# Editing a minibinder against a Bacteroidota ATP-binding protein

The target was an ATP-binding protein from a Bacteroidota bacterium, possibly just one domain of it.

Target sequence: MEKLTLGKNTLLSYQGQLNFEIIGHLLNSLKDETDARNIPLSHYKKILSVMIEILENVFKYNEFFEHASYLFPNHAPMFYIEQSDEGYLLVSGNPILNKDIEKLQKHIDHINALDKEGLRQLFRTTLTNGEFSSKGGAGLGFIEMAKVSGEKIVYSFTPIDETYSYYTCKIIISNKALSAE

Starting binder: MSQKVRYMMGIVSHLFNVFVDDMTLDELETYLRRVVLSLSEEFTDDELREIFRHIRGLVRAAA

Predicted starting complex, target first:
């Protein structure tokens, strides 16, 4: 982990391939940084819960390091967390197959259109239908992130070539979400 | 036990300790199993059983 990137409002930053050792280090680094900044435990818990779902999604794209090495380092998986006056911003990025974009976009758009009760219902339906096994990232993670955040998931796709695009996801844990729990 | 399993058990223990006061033990066990299952392709069936035994041990010790 790059300690030099934690100067300003950045709580955590990572770029590159993930493995379980690195995930463990990221969990510890987040705890250390939030402690050093006197961030409340309740905030840390919400940040961590969203971070875990993001890392699960990013981890599923590790196979591209074997099958599409030309994407790296310019399009490596990345993840960072910022503190601001408005709450906490979690940002992730990773390559995605162009053929998978429409499915992912439709899933996130559907989630963004739901209220809290709709999210609970979608979670139960998704768990029952076995969509949990999909590598395409339309699993329970996005639903959980939307529930904790209470805000719309912001995403984008930037073309890389005929096969891949770079997917970016932004989750805001707003001051309102932090107060409601 | 493989190093990968050791790292996953550490991750699970960290999450357990963070969330134990926010959920019932049944909810927490379900959450931790879901996290492990989302990454199940990385583990053999025997390794998954080891990790799930670890989760149950955490729950039992907290009961």
């Amino acid at each position: 982990m790059e300690k030099l990137t934690l100067g300003k409002n950045t709580l955590l930053s990572y770029q590159g391939q993930l493995n379980f050792e690195i995930i463990g280090h990221l969990l510890n680094s987040l705890k250390d940084e939030t402690d050093a900044r006197n961030i409340p435990l309740s905030h840390y818990k919400k940040i961590l819960s969203v971070m875990i779902e993001i890392l699960e999604n990013v981890f599923k794209y590790n196979e591209f390091f074997e099958h599409a090495s030309y994407l790296f380092p310019n399009h490596a998986p990345m993840f960072y967390i910022e503190q601001s006056d408005e709450g906490y911003l979690l940002v992730s990025g990773n390559p995605i197959l162009n053929k998978d974009i429409e499915k992912l976009q439709k899933h996130i758009d559907h989630i963004n259109a739901l209220d809290k009760e709709g999210l609970r219902q979608l979670f139960r339906t998704t768990l029952t239908n076995g969509e949990f096994s999909s590598k395409g990232g339309a699993g329970l993670g996005f639903i959980e992130m939307a529930k904790v955040s209470g805000e719309k998931i912001v995403y984008s796709f930037t073309p890389i070539d005929e096969t891949y695009s770079y997917y970016t996801c932004k989750i805001i844990i707003s001051n309102k979400a932090l107060s409601a729990e | 036990m493989s190093q990968k399993v050791r790292y996953m058990m550490g991750i699970v223990s960290h999450l357990f300790n963070v969330f134990v006061d926010d959920m019932t033990l049944d909810e927490l066990e379900t959450y931790l199993r879901r996290v492990v299952l989302s990454l199940s392709e990385e583990f053999t069936d025997d390794e998954l059983r080891e990790i799930f035994r670890h989760i149950r041990g955490l729950v039992r010790a907290a009961a």

All structures and binding effects described here were predicted by computer, not measured.

## F19S/V35T

The F19S/V35T mutant was predicted to bind much more weakly than the starting design. In the binder's first helix, F19 had rested against target K45, L48 and S49, while V35 in its second helix had met target I52. The polar replacements only grazed the target, and the binder shifted position. Lost hydrophobic packing was the likely cause, though the two edits could not be separated.

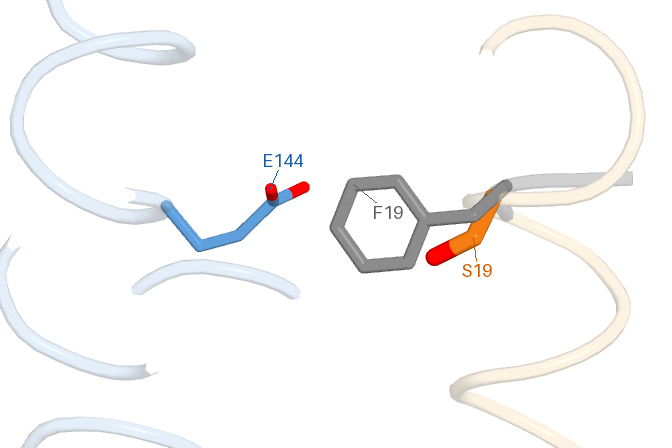
F19S near target E144, with the old binder overlaid on the new pose, the old side chain gray, the new one orange and the target blue. Each close-up shows one of several predicted models, with close polar atoms joined by dashes; the description keeps to bonds found in a majority of the models.

## I11T/E42W

Predicted binding hardly changed with I11T/E42W, so the starting design stayed. Binder I11, in the first helix, had touched target F20, I23 and L27, and the smaller threonine kept only L27. In the second helix, W42 retained the glutamate's contacts with target F20 and F59 and reached K60 and E63 as well. A gain may have offset a loss, or neither edit mattered much.

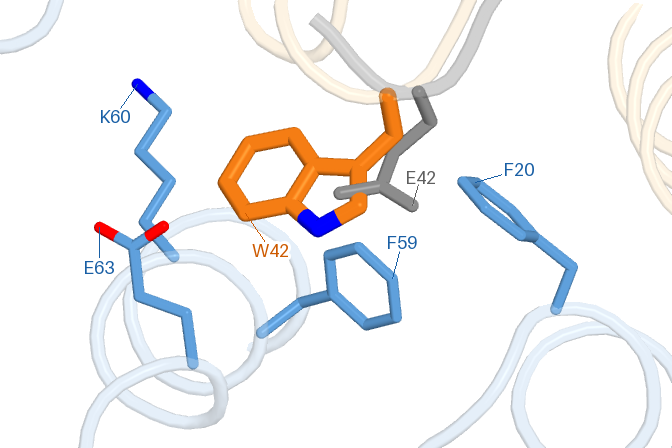
E42W with target F20, F59, K60 and E63.

## L15M/V18I

L15M/V18I was predicted to bind far more weakly. Binder L15 had lain against target L48 and I52, but methionine touched only I52. One helical turn along, I18 kept the valine's contacts with target Y44 and L48 and added K45. These modest changes did not readily explain so large a drop, although this hydrophobic patch may be sensitive to side-chain shape.

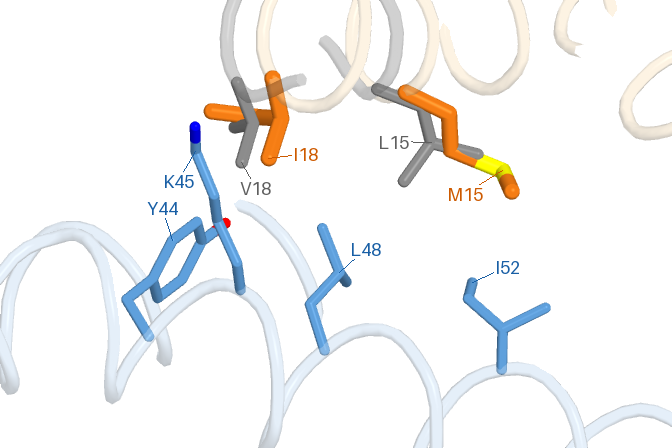
V18I and L15M beside target Y44, K45, L48 and I52.

## L37N/F43Y

The model had L37N/F43Y binding more weakly. Binder L37, in the second helix, had only brushed target F132, and asparagine made no lasting contact. In the loop after that helix, Y43 sat against target F20 just as phenylalanine had. The contacts offered no clear reason for the decline.

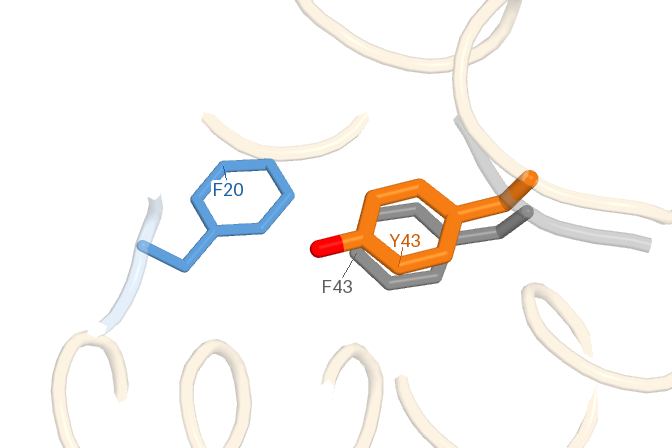
F43Y next to target F20.

## R34M/S38A

Much weaker binding was predicted for R34M/S38A. In the binder's second helix, R34 had formed salt bridges with target E53 and E56 and leaned on F132 and L140. Methionine kept only L140. Alanine at binder position 38 still touched target E56 but lacked the serine's hydrogen bond to it. Stripping both polar partners from these glutamates may have hurt, but contacts also disappeared at binder Y7, I11 and H14, leaving the cause uncertain.

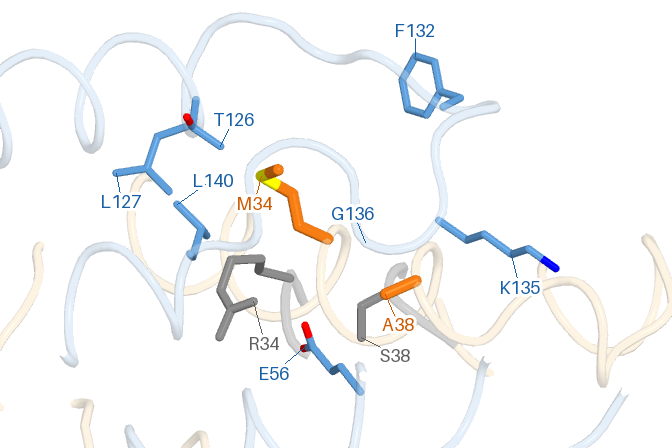
R34M and S38A among target residues including E56, F132 and L140.

## R34K/L39E

R34K/L39E was also predicted to bind far more weakly, and the binder could not be placed reliably on the target. Lysine preserved the charge of binder R34, though not its reach or hydrogen-bonding geometry. Binder L39 had nestled against target F20 and F59, and putting a carboxylate between aromatic rings, near the acidic target E56, seemed the more disruptive edit. Without a trustworthy structure, that remained an inference.

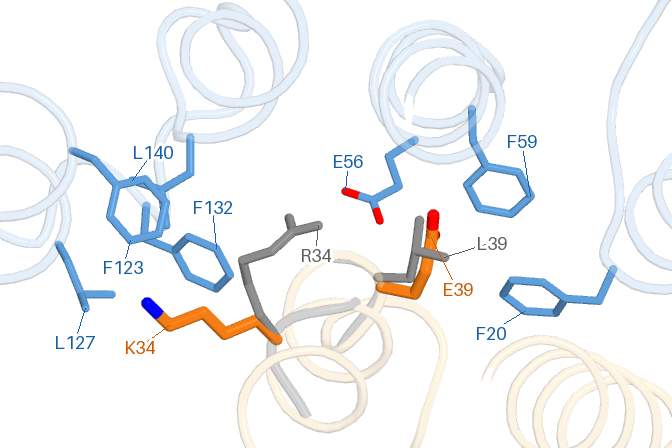
R34K and L39E overlaid on the earlier design's pose, with target residues including F20, E56, F59 and F132.

## Y7K/I11S

With Y7K/I11S, predicted binding became much weaker. Binder Y7, in the first helix, had touched target F20 and E21 and hydrogen-bonded to the latter. Lysine stayed on F20 and formed a salt bridge with E21, an apparently reasonable exchange. Binder S11, however, lost the isoleucine's hold on target F20, I23 and L27. Serine was probably too small and polar for that patch, whereas threonine had at least kept a methyl group.

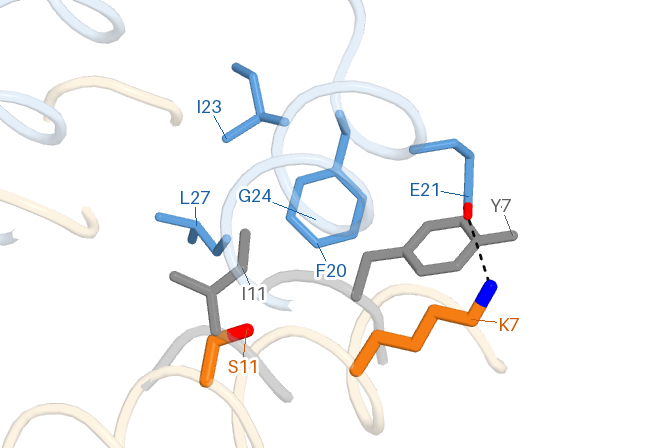
Y7K and I11S facing target F20, E21, I23, G24 and L27.

## E41N/F43Y

The E41N/F43Y mutant was predicted to bind about as tightly as the starting design. Binder E41, in the second helix, had touched target K135, a contact that asparagine dropped. Binder Y43 again stayed on target F20. The hydrogen bond from binder S38 to target E56 vanished too, suggesting that it was dispensable.

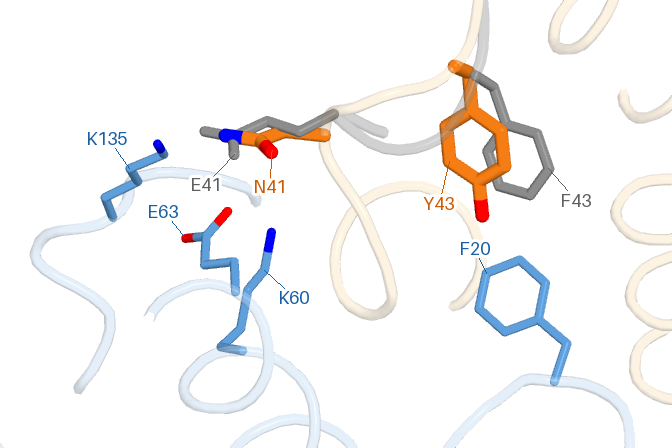
F43Y and E41N with target F20, K60, E63 and K135.

## V5T/Y7D

V5T/Y7D made no appreciable difference to predicted binding and was not kept. Neither valine nor threonine at binder position 5 had a stable contact with the target. Binder D7 still touched target F20 and E21, but exchanged the tyrosine's hydrogen bond for a negative charge close to that glutamate. Tolerance of so unpromising a swap suggested that the tyrosine had contributed little.

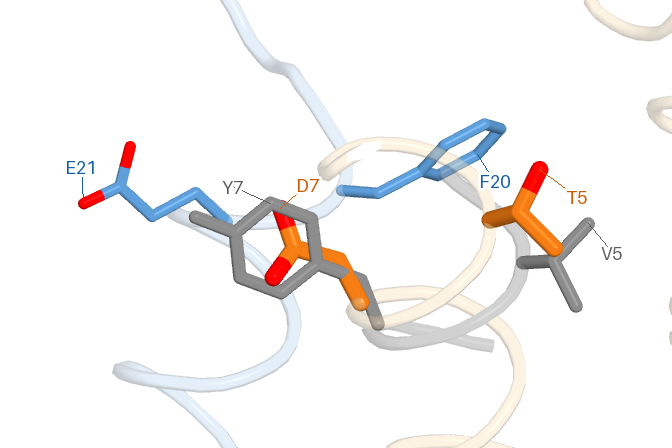
Y7D and V5T, shown with target F20 and E21.

## Y7F/S38P

Y7F/S38P was expected to bind much more weakly. Binder F7 kept touching target E21 but lost the hydrogen bond and the contact with F20. Binder P38 merely skimmed target E56, G136 and G137, and binder I11 came away from target F20 and I23. Since position 7 had tolerated aspartate, proline was the stronger suspect: it lacks a backbone NH and tends to distort a helix.

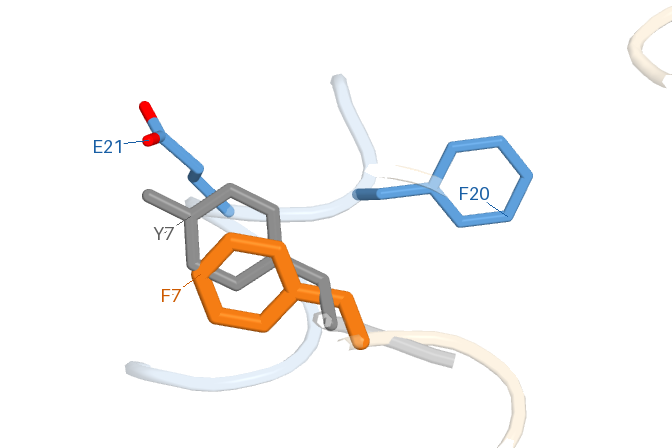
Y7F beside target F20 and E21.

## F19R/L39Q

The prediction for F19R/L39Q was far weaker binding, with no dependable placement of the binder. Arginine replaced the binder ring that had covered target K45, L48 and S49, potentially bringing a positive charge near the lysine. Glutamine replaced the binder leucine against target F20 and F59. Either edit could have been responsible, as both made a hydrophobic contact polar.

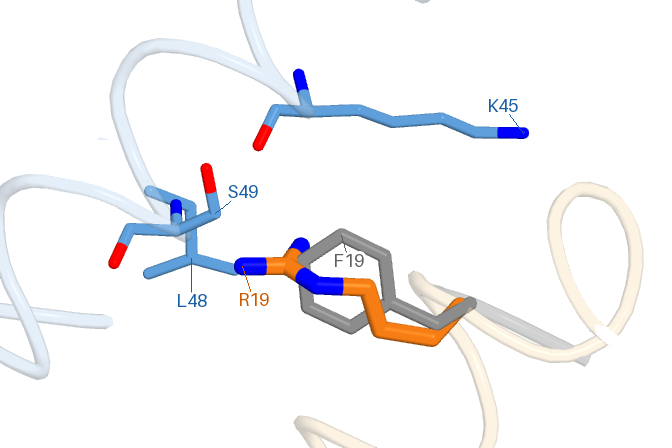
F19R overlaid on the earlier design's pose, next to target K45, L48 and S49.

## Y7D/H14F

Y7D/H14F was predicted to bind more tightly and became the best design so far. Binder H14, in the first helix, had touched target L27 and hydrogen-bonded to Y44. Phenylalanine gave up that bond but lay against both L27 and N28, and binder V18 gained packing and a backbone hydrogen bond with target K45. Binder D7 stayed on target F20 and E21. Because Y7D had been neutral alongside V5T, the gain probably came from the more hydrophobic ring beside target L27.

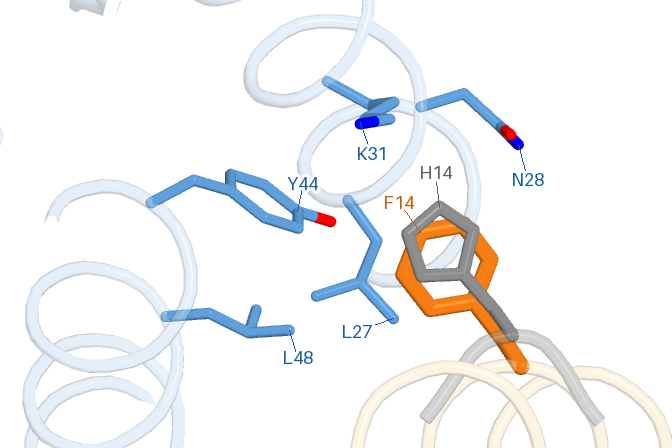
H14F with target L27, N28, K31, Y44 and L48.

## L37N/L39Y

Added to Y7D/H14F, L37N/L39Y was predicted to bind more tightly still, and both edits were carried forward. Binder Y39 kept the leucine's contacts with target F20 and F59 and extended to I23 and E56. Binder position 37 stayed peripheral, grazing target G136 instead of S134, and binder S38 lost its hydrogen bond to target E56. A larger ring filling out the aromatic patch was the plausible explanation, although L39Y was never tried alone.

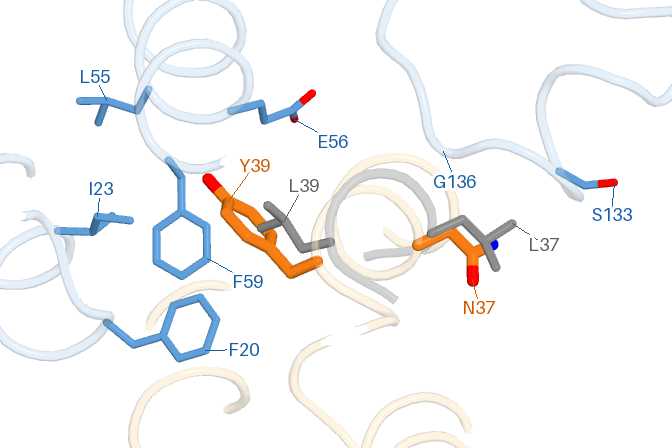
L39Y and L37N with target residues including F20, I23, E56, F59 and G136.

## K4M/F43L

K4M/F43L was predicted to bind about as well as the best design so far and was set aside. Binder K4, early in the first helix, and binder F43, in the loop, had both touched target F20, and their replacements did too. Neither the charge nor the ring appeared essential, perhaps because any sufficiently long nonpolar stretch could supply these contacts.

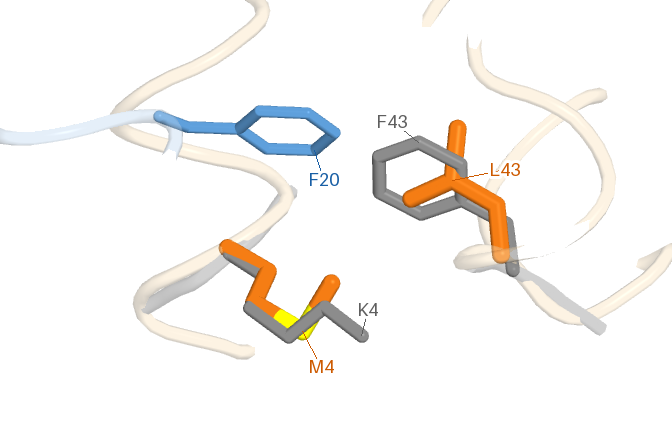
K4M and F43L around target F20.

## D22T/R34L

Predicted binding held level with D22T/R34L, which was not adopted. Binder D22, in the first helix, had formed a salt bridge with target K45. Threonine hydrogen-bonded there instead, while binder D21 took over the salt bridge. Binder L34 lost the arginine's links to target E53, E56 and L140, keeping only F132. The arginine's salt bridges thus looked optional in this background, which cautioned against blaming their loss alone for the R34M/S38A result.

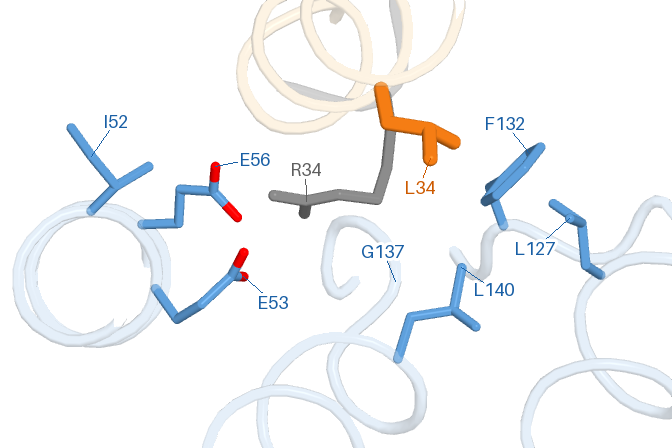
R34L amid target residues including E53, E56, F132 and L140.

## Y39V/F43V

Y39V/F43V was predicted to bind more weakly than the best design so far. Binder V39 still met target F20 and F59 but no longer reached I23 or E56, and binder V43 scarcely touched target F20. Both edits reduced the bulk around this aromatic patch, so poorer coverage was a likely reason.

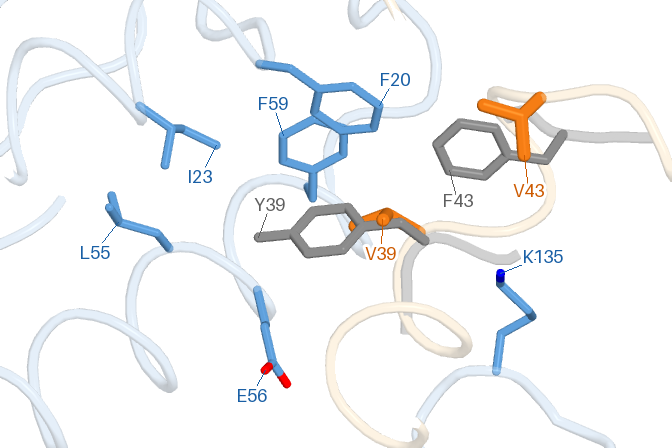
Y39V and F43V with target residues including F20, I23, E56 and F59.

## N37L/E42Y

The N37L/E42Y mutant left predicted binding essentially unchanged and was not retained. Binder N37 had only brushed target G136, and the restored leucine made no persistent contact. Binder Y42 touched target F20 and F59, as the glutamate had. This supported the idea that L39Y, rather than L37N, had supplied the earlier gain.

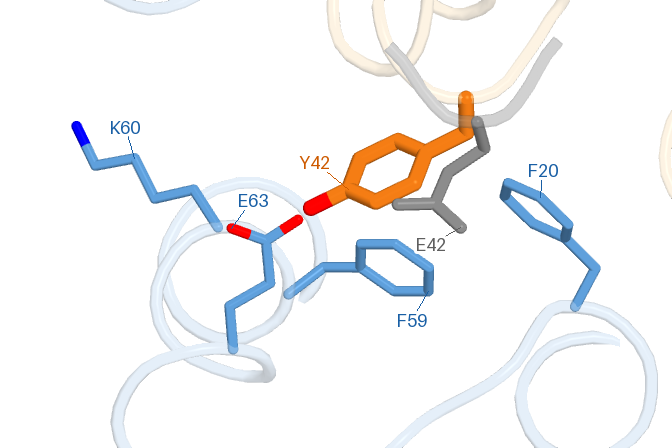
E42Y near target F20, F59, K60 and E63.

## I11K/S38V

I11K/S38V was predicted to bind much more weakly than the best design so far. Binder K11 only grazed target F20 and G24, abandoning the isoleucine's packing, and binder F14 lost target L27 and N28. Binder V38 touched target K60 in addition to the serine's partner, E56. A charge on the hydrophobic patch was a likely problem, though valine, which is bulkier than serine and poorly suited to helices, may have contributed.

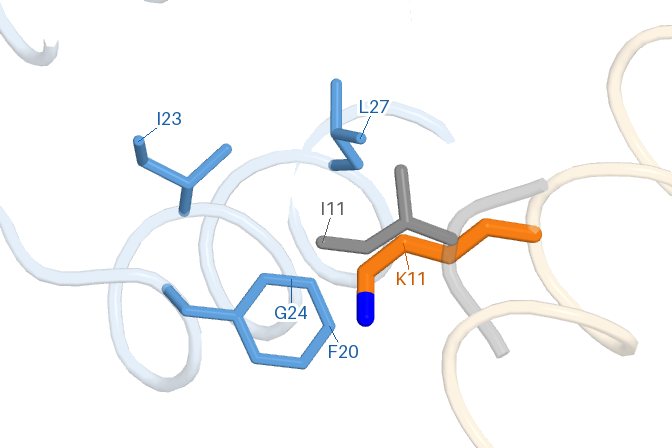
I11K facing target F20, I23, G24 and L27.

## What the predictions favored

The best design overall carried Y7D/H14F/L37N/L39Y. It was predicted to bind much more tightly than the starting design, with a confidently modelled interface.

Final binder: MSQKVRDMMGIVSFLFNVFVDDMTLDELETYLRRVVNSYSEEFTDDELREIFRHIRGLVRAAA

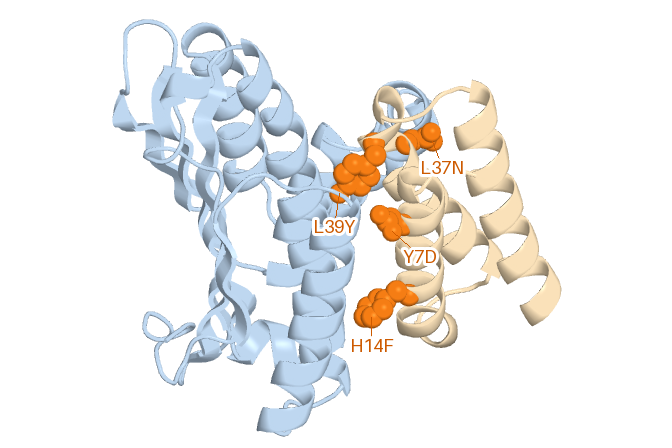
The whole final complex, with the target pale blue, the binder pale orange and the side chains that differ from the start as orange spheres.

Edits came in pairs, so preferences at single positions were inferred. The predictions chiefly favored hydrophobic coverage of the target's helices. On the binder, that meant tyrosine at 39 against target F20, I23 and F59, phenylalanine at 14 against target L27, and isoleucine at 11 against target F20, I23 and L27. They also favored keeping binder L15, V18 and F19 over the patch around target L48, and a side chain at least as large as leucine at binder position 43.

Binder positions 4, 5, 7, 41 and 42 appeared more forgiving, as did the salt bridges from binder D22 and R34. Serine was the safest choice at binder position 38, since every mutant replacing it fared much worse, even though its hydrogen bond seemed expendable. Above all, the predictions favored avoiding charged or strongly polar aliphatic side chains at binder positions 11, 19 and 39, and proline within the binder's second helix.